The target is holo-[acyl-carrier-protein] synthase from Mycoplasmatota.

Target sequence: MKIGVDITSISRFKQLTPGFEKRFCHIDELKRLETQVDKAHYLASLWAIKEALFKADNSLCFFDQINIQKNNGLWVYKDWKISTSNEQDLIVAFVATDKE

Starting nanobody, numbered sequentially along the chain: EVQLLESGGGLVQPGGSLRLSCAASGFPLEYKSISWVRQAPGKGPEWVSGINGVGDRAYYADSVKGRFTISRDNSKNTLYLQMNSLRAEDTAVYYCAKPKDVDDLTNFEYRGQGTLVTVSS

A model of the two together, with the target as the first chain:
Amino acid sequence: MKIGVDITSISRFKQLTPGFEKRFCHIDELKRLETQVDKAHYLASLWAIKEALFKADNSLCFFDQINIQKNNGLWVYKDWKISTSNEQDLIVAFVATDKE
Amino acid sequence: EVQLLESGGGLVQPGGSLRLSCAASGFPLEYKSISWVRQAPGKGPEWVSGINGVGDRAYYADSVKGRFTISRDNSKNTLYLQMNSLRAEDTAVYYCAKPKDVDDLTNFEYRGQGTLVTVSS
Repeated sequence: MKIGVDITSISRFKQLTPGFEKRFCHIDELKRLETQVDKAHYLASLWAIKEALFKADNSLCFFDQINIQKNNGLWVYKDWKISTSNEQDLIVAFVATDKE
Repeated sequence: EVQLLESGGGLVQPGGSLRLSCAASGFPLEYKSISWVRQAPGKGPEWVSGINGVGDRAYYADSVKGRFTISRDNSKNTLYLQMNSLRAEDTAVYYCAKPKDVDDLTNFEYRGQGTLVTVSS
């Protein structure tokens, strides 16, 4: 079983250098970003999830090639189990898989 | 128009060296994760090396670690692959590529036409 965890601040993503999202967002995530009501929260979530994925599996090192989706309120990426939580300005992401 | 143009391939004896170049136009290579992918005759594509857009960290397949070095020159918008200690199994067409999805070498956001490397006695 592989696990990873990451925590970041949402406010960092309110102050991003323009274009920084292209460094870690998949092209389809960039499309979904256009329709997000709270863009900073969405970007912080993606970053935390991808950092957690990288900590769990270092082969997941090309963040702009990882397409995280959300189906029925649940974060989805392949066979990974993904959960996020936020309190005030902090967001935490936890990821797990049974695969080696 | 987005283009990736590989060069530097050729015929080389085992133990030799080659340096591949990939000139990008229509988009900056800086900020993007980009890779070298190779395909030997009759085989599927194999990821060789990549450099990520966050922190410019370099990564290598186990089969090439210690022999190949990826680098990026942002001022020339060019990606390089220095290949040393070449072996017959390194014979392939080498592509500069940005896969859409990690672990999926059948679907690319961008890919060049490739440059042939032949390692033979």

All structures and binding outcomes here are computed predictions, not measurements.

## Serine 35 to threonine

Swapping the binder's serine 35 to threonine ranked worse than the starting design, the first baseline. Ser35, in CDR1, only grazed the target's Phe62. The variant had no reliable pose, so crowding by the added methyl group is only a guess.

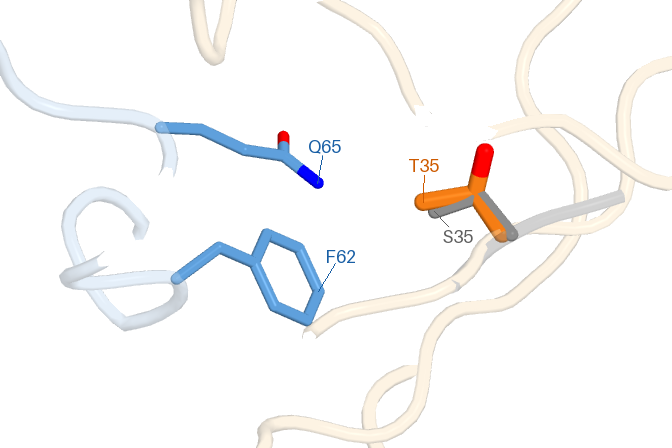
Serine 35 to threonine, with the old side chain gray, the new one orange, and target Phe62 and Gln65 blue. Here and below, any dashes link polar atoms that lie close in one sampled model; some don't hold up in repeat predictions, and the text doesn't count them.

## Glycine 50 to tryptophan

In CDR2, changing glycine 50 to tryptophan ranked far worse. Gly50 also brushed the target's Phe62, and the new design could not be placed with confidence. A large ring probably does not fit where glycine has only a hydrogen.

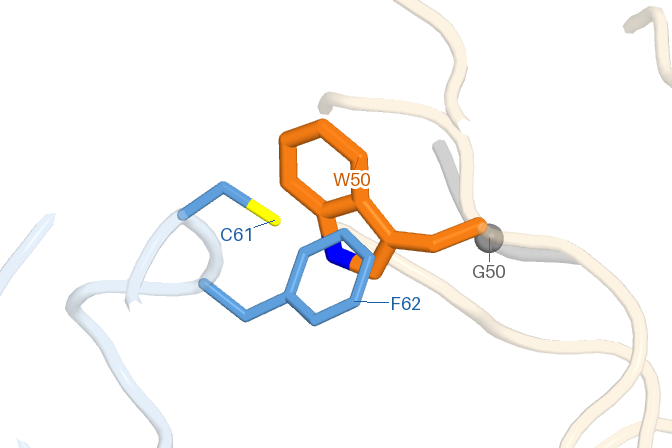
Glycine 50 to tryptophan, laid onto the earlier design's pose, with target Cys61 and Phe62.

## Valine 102 to proline

The CDR3 swap of valine 102 to proline was expected to hurt. Val102 rested against the target's Gln65, and their backbones were hydrogen-bonded. Proline lacks a backbone NH and restricts the chain's shape, which may have spoiled that pairing, though no dependable pose emerged.

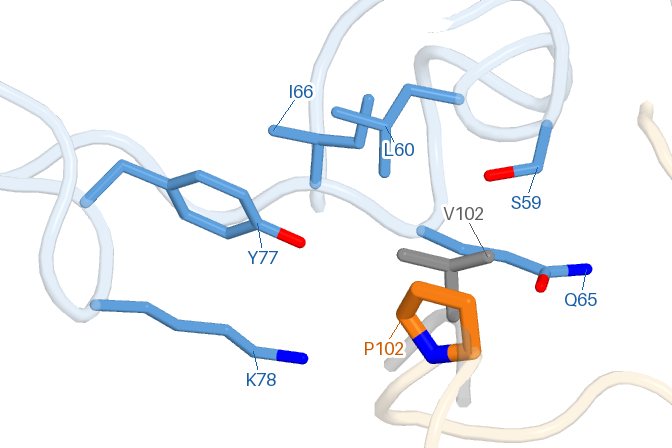
Valine 102 to proline, with target residues including Leu60, Gln65 and Ile66.

## Proline 99 to glutamine

Changing proline 99 to glutamine left the ranking about the same, so proline stayed. This CDR3 position went from packing against the target's Gln65 to skimming it. The binder's Lys98 lost its salt bridge to target Asp64, and its Ser33 traded a backbone hydrogen bond to Gln65 for packing. Why these losses cost so little is unclear.

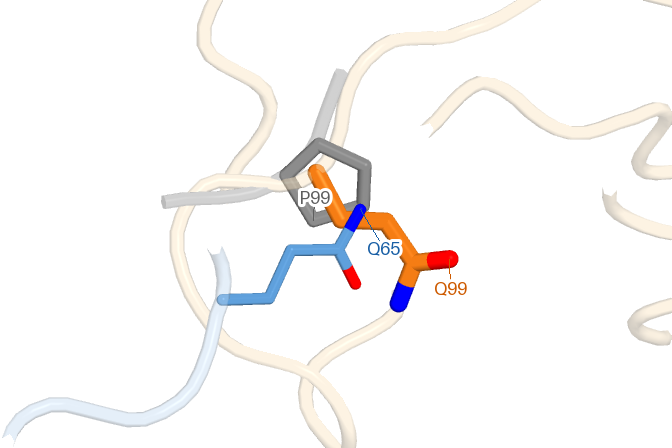
Proline 99 to glutamine, beside target Gln65.

## Aspartate 101 to phenylalanine

The design changing aspartate 101 to phenylalanine ranked worse. Asp101, in CDR3, had hydrogen-bonded to the target's His26. A phenyl ring cannot replace that polar contact, a plausible cause, although the variant's pose was uncertain.

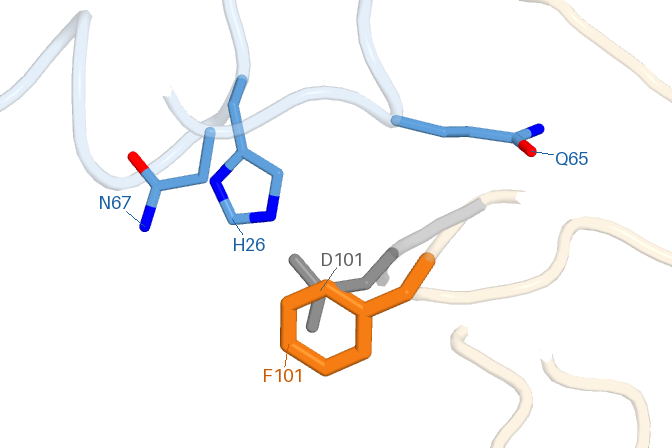
Aspartate 101 to phenylalanine, with target His26, Gln65 and Asn67.

## Valine 54 to isoleucine

Swapping valine 54 to isoleucine ranked better and set a new baseline. In CDR2, Val54 lay against the target's Arg23 and Trp47. Ile54 kept those contacts and also reached target Phe24 and Phe63, so its extra carbon seems to have filled this largely aromatic patch more completely.

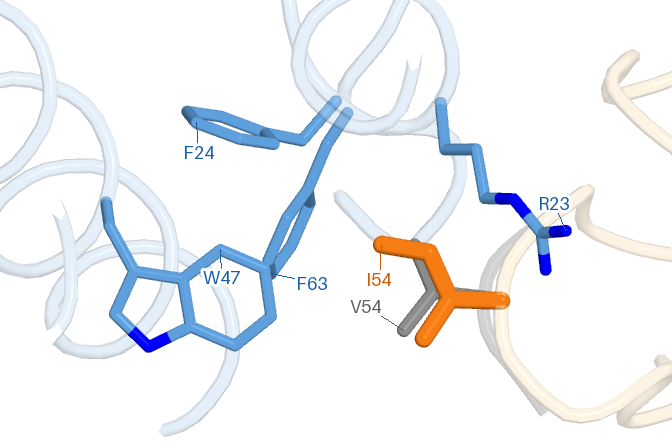
Valine 54 to isoleucine, with target Arg23, Phe24, Trp47 and Phe63.

## Glycine 50 to phenylalanine

Changing glycine 50 to phenylalanine was expected to hurt badly. As with tryptophan, the complex had no convincing pose, suggesting that even a smaller ring was too much beside the target's Phe62.

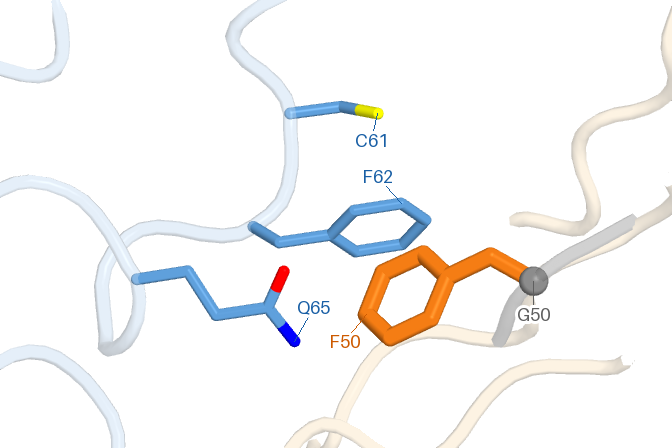
Glycine 50 to phenylalanine, laid onto the earlier design's pose, with target Cys61, Phe62 and Gln65.

## Lysine 100 to tyrosine

In CDR3, lysine 100 to tyrosine ranked better and was carried forward. Tyr100 kept lysine's packing and backbone hydrogen bond with the target's His26, and added a hydrogen bond to target Asp28. Next door, the binder's Asp101 gained a hydrogen bond to target Tyr77 and a salt bridge to target Lys78. A ring tipped with a hydroxyl seems well suited to this spot, offering both a flat surface and a hydrogen bond donor.

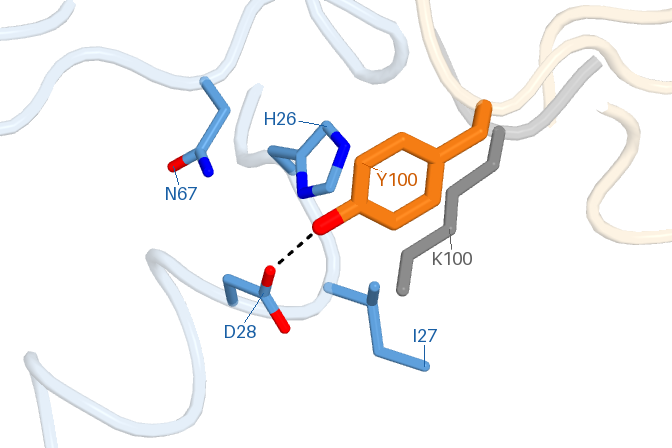
Lysine 100 to tyrosine, with target His26, Ile27, Asp28 and Asn67.

## Asparagine 52 to methionine

The CDR2 swap of asparagine 52 to methionine ranked worse. Both side chains leaned on the target's Phe62, but the binder's Ile54 lost touch with target Phe63. The longer methionine may have nudged the loop out of place.

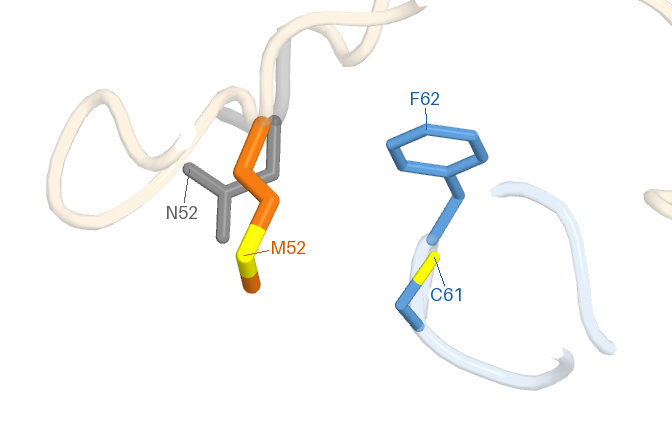
Asparagine 52 to methionine, with target Cys61 and Phe62.

## Glutamate 30 to aspartate

Shortening glutamate 30 to aspartate, in CDR1, was expected to hurt. The charge was unchanged and neither residue held a lasting contact with the target, so the contacts do not explain this result.

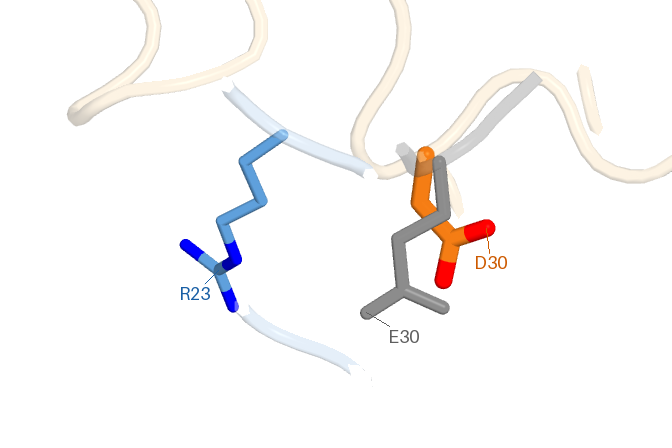
Glutamate 30 to aspartate, with target Arg23.

## Asparagine 52 to isoleucine

Changing asparagine 52 to isoleucine ranked far worse. Again, contact with the target's Phe62 survived while the binder's Ile54 lost target Phe63. Branching near the backbone may be harder to accommodate than flexible methionine, but the contacts do not distinguish the two designs.

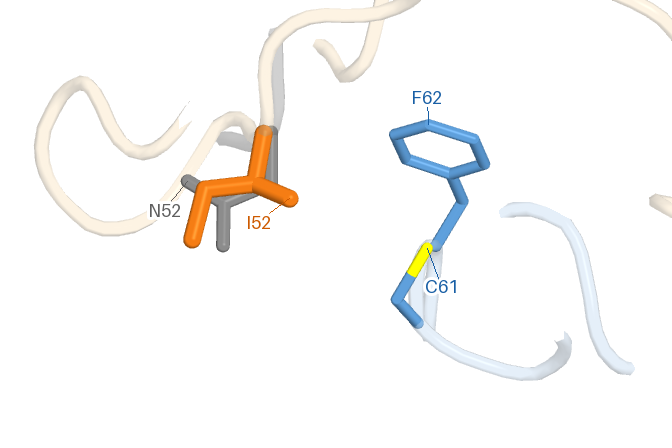
Asparagine 52 to isoleucine, with target Cys61 and Phe62.

## Serine 33 to isoleucine

In CDR1, serine 33 to isoleucine ranked far worse. Ser33 sat against the target's Phe62, hydrogen-bonded through its backbone to target Asp64 and Gln65, and offered its hydroxyl to Asp64. Isoleucine adds bulk and removes the hydroxyl, and either could explain why no trustworthy pose was found.

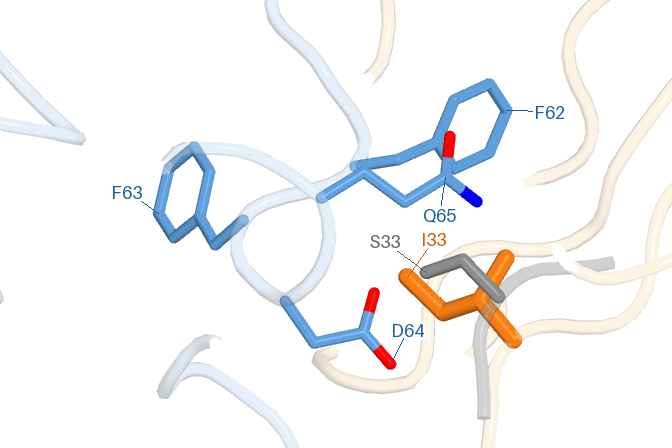
Serine 33 to isoleucine, with target Phe62, Phe63, Asp64 and Gln65.

## Aspartate 103 to asparagine

Swapping aspartate 103 to asparagine was expected to help, and this design became the baseline. The CDR3 residue exchanged a salt bridge with the target's Lys78 for a hydrogen bond to its Ser59. The binder's Tyr100 and Asp101 also gained packing against target Asp28 and Tyr77, respectively. With Asp101 already pairing with Lys78, the extra charge may have been dispensable.

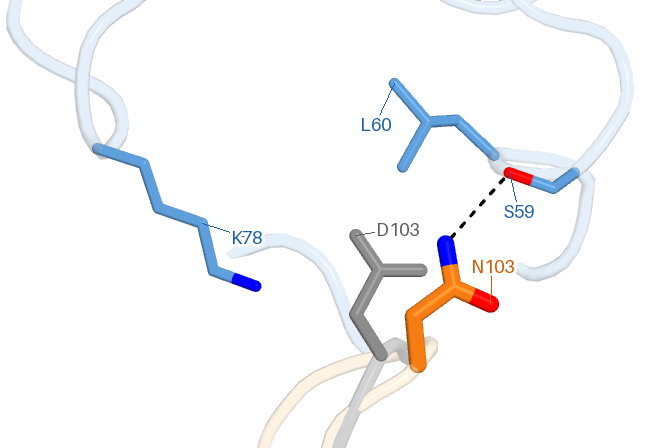
Aspartate 103 to asparagine, with target Ser59, Leu60 and Lys78.

## Lysine 32 to histidine

The CDR1 swap of lysine 32 to histidine ranked better and was kept. Both residues made only glancing contact with the target's Asp64. However, the binder's Glu30 now settled against target Arg23, and its Lys98 against target Asp64 and Gln65, suggesting an indirect benefit through the way the loops sat.

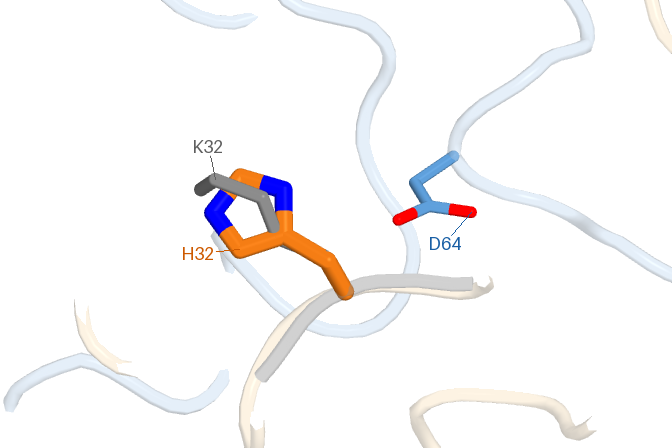
Lysine 32 to histidine, beside target Asp64.

## Proline 99 to leucine

The design changing proline 99 to leucine ranked worse. Leu99 still packed against the target's Gln65, but the binder's Glu30 lost its packing with target Arg23, and its Lys98 lost both packing and salt bridge with target Asp64. Glutamine had broken that bridge at little cost on an earlier baseline, so the lost packing may matter more.

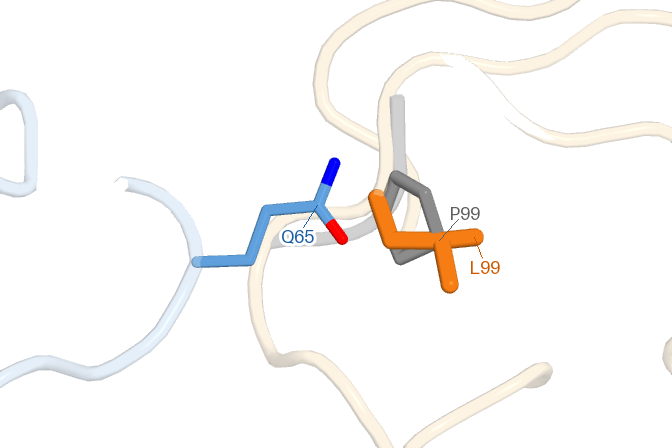
Proline 99 to leucine, beside target Gln65.

## Glycine 50 to threonine

Swapping glycine 50 to threonine ranked far worse and left the pose unresolved. Even this modest side chain fared badly, so the space beside the target's Phe62 may be very tight, or the binder's backbone may need glycine's flexibility.

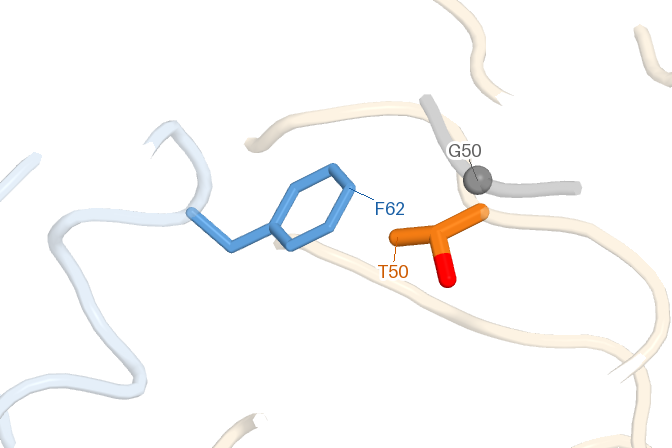
Glycine 50 to threonine, beside target Phe62.

## Serine 33 to alanine

Trimming serine 33 to alanine was expected to hurt greatly. Ala33 kept serine's packing and backbone hydrogen bonds but lost the side-chain bond to the target's Asp64. The binder's Lys98 and Tyr100 also lost packing against target Asp64 and Asp28, respectively. Since alanine adds no bulk, this points to the hydroxyl itself as important.

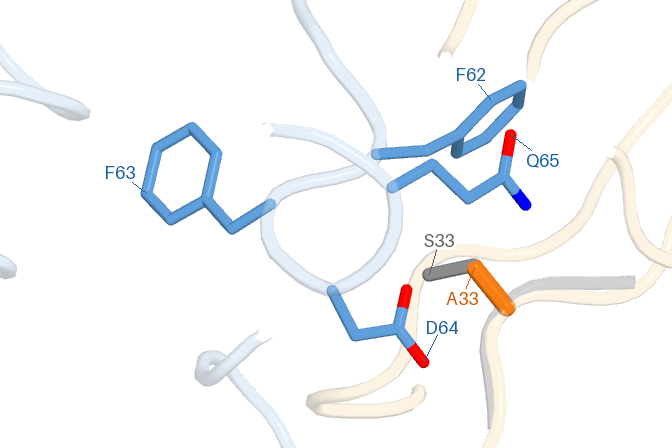
Serine 33 to alanine, with target Phe62, Phe63, Asp64 and Gln65.

## Tyrosine 100 to lysine

Returning tyrosine 100 to lysine ranked far worse. Tyrosine's packing and hydrogen bonds with the target's His26 and Asp28 gave way to faint contact with His26 and Gln65. The binder's Lys98 and Asp101 lost contacts too. New ones, from binder Asn103 to target Tyr77 and binder Leu105 to target Phe62, apparently could not compensate.

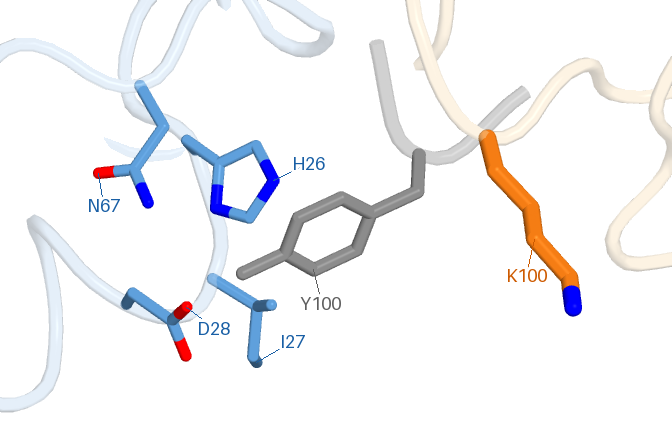
Tyrosine 100 to lysine, with target His26, Ile27, Asp28 and Asn67.

## Glycine 53 to histidine

In CDR2, glycine 53 to histidine ranked far worse. Glycine's backbone had hydrogen-bonded to the target's Arg23, whereas His53 bonded to that residue's backbone and packed against it. The binder's Glu30 and Tyr31 lost their hold on Arg23, including Glu30's salt bridge. Despite some new contacts elsewhere, histidine seems to have displaced better partners.

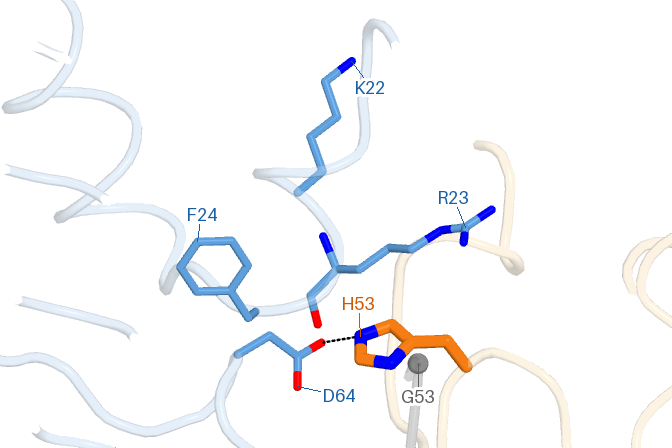
Glycine 53 to histidine, with target Lys22, Arg23, Phe24 and Asp64.

## The best design

The best design ranked far better than the start. It combined valine 54 to isoleucine, lysine 100 to tyrosine, aspartate 103 to asparagine and lysine 32 to histidine, and its interface was predicted with confidence.

Final sequence: EVQLLESGGGLVQPGGSLRLSCAASGFPLEYHSISWVRQAPGKGPEWVSGINGIGDRAYYADSVKGRFTISRDNSKNTLYLQMNSLRAEDTAVYYCAKPYDVNDLTNFEYRGQGTLVTVSS

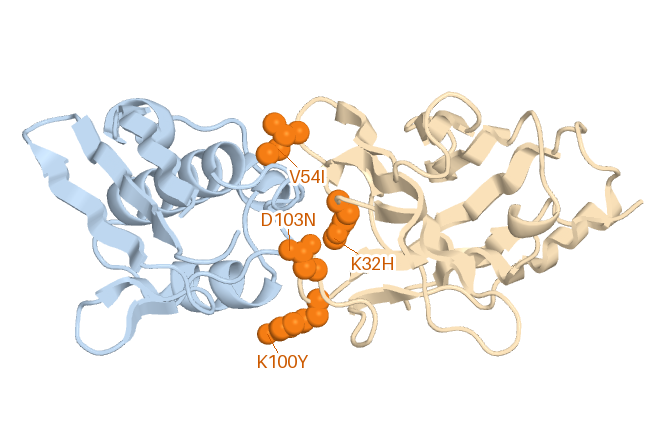
The final complex, with the target pale blue, the binder pale orange and side chains that differ from the start as orange spheres.

## What this target wants

The predictions favor a close fit around the target's loop from Leu60 to Ile66. The binder's Ser33, Trp47, Asn52, Tyr59 and Val102 gathered around target Phe62. Its Ser33 hydroxyl and positive Lys98 met target Asp64, while Val102 paired backbones with target Gln65.

Around that core, they favor a hydrophobic isoleucine at binder position 54 for the aromatic patch, tyrosine at 100 for target His26 and Asp28, and acidic Glu30 and Asp101 opposite target Arg23 and Lys78. Histidine at 32 and neutral asparagine at 103 were also preferred, perhaps for their effects on neighbors.

The predictions argue against adding side chains at the binder's Gly50 or Gly53, removing the Ser33 hydroxyl, putting proline at 102, or placing larger hydrophobic residues at 52, 99 or 101. Even the conservative swaps at 30 and 35 were expected to hurt.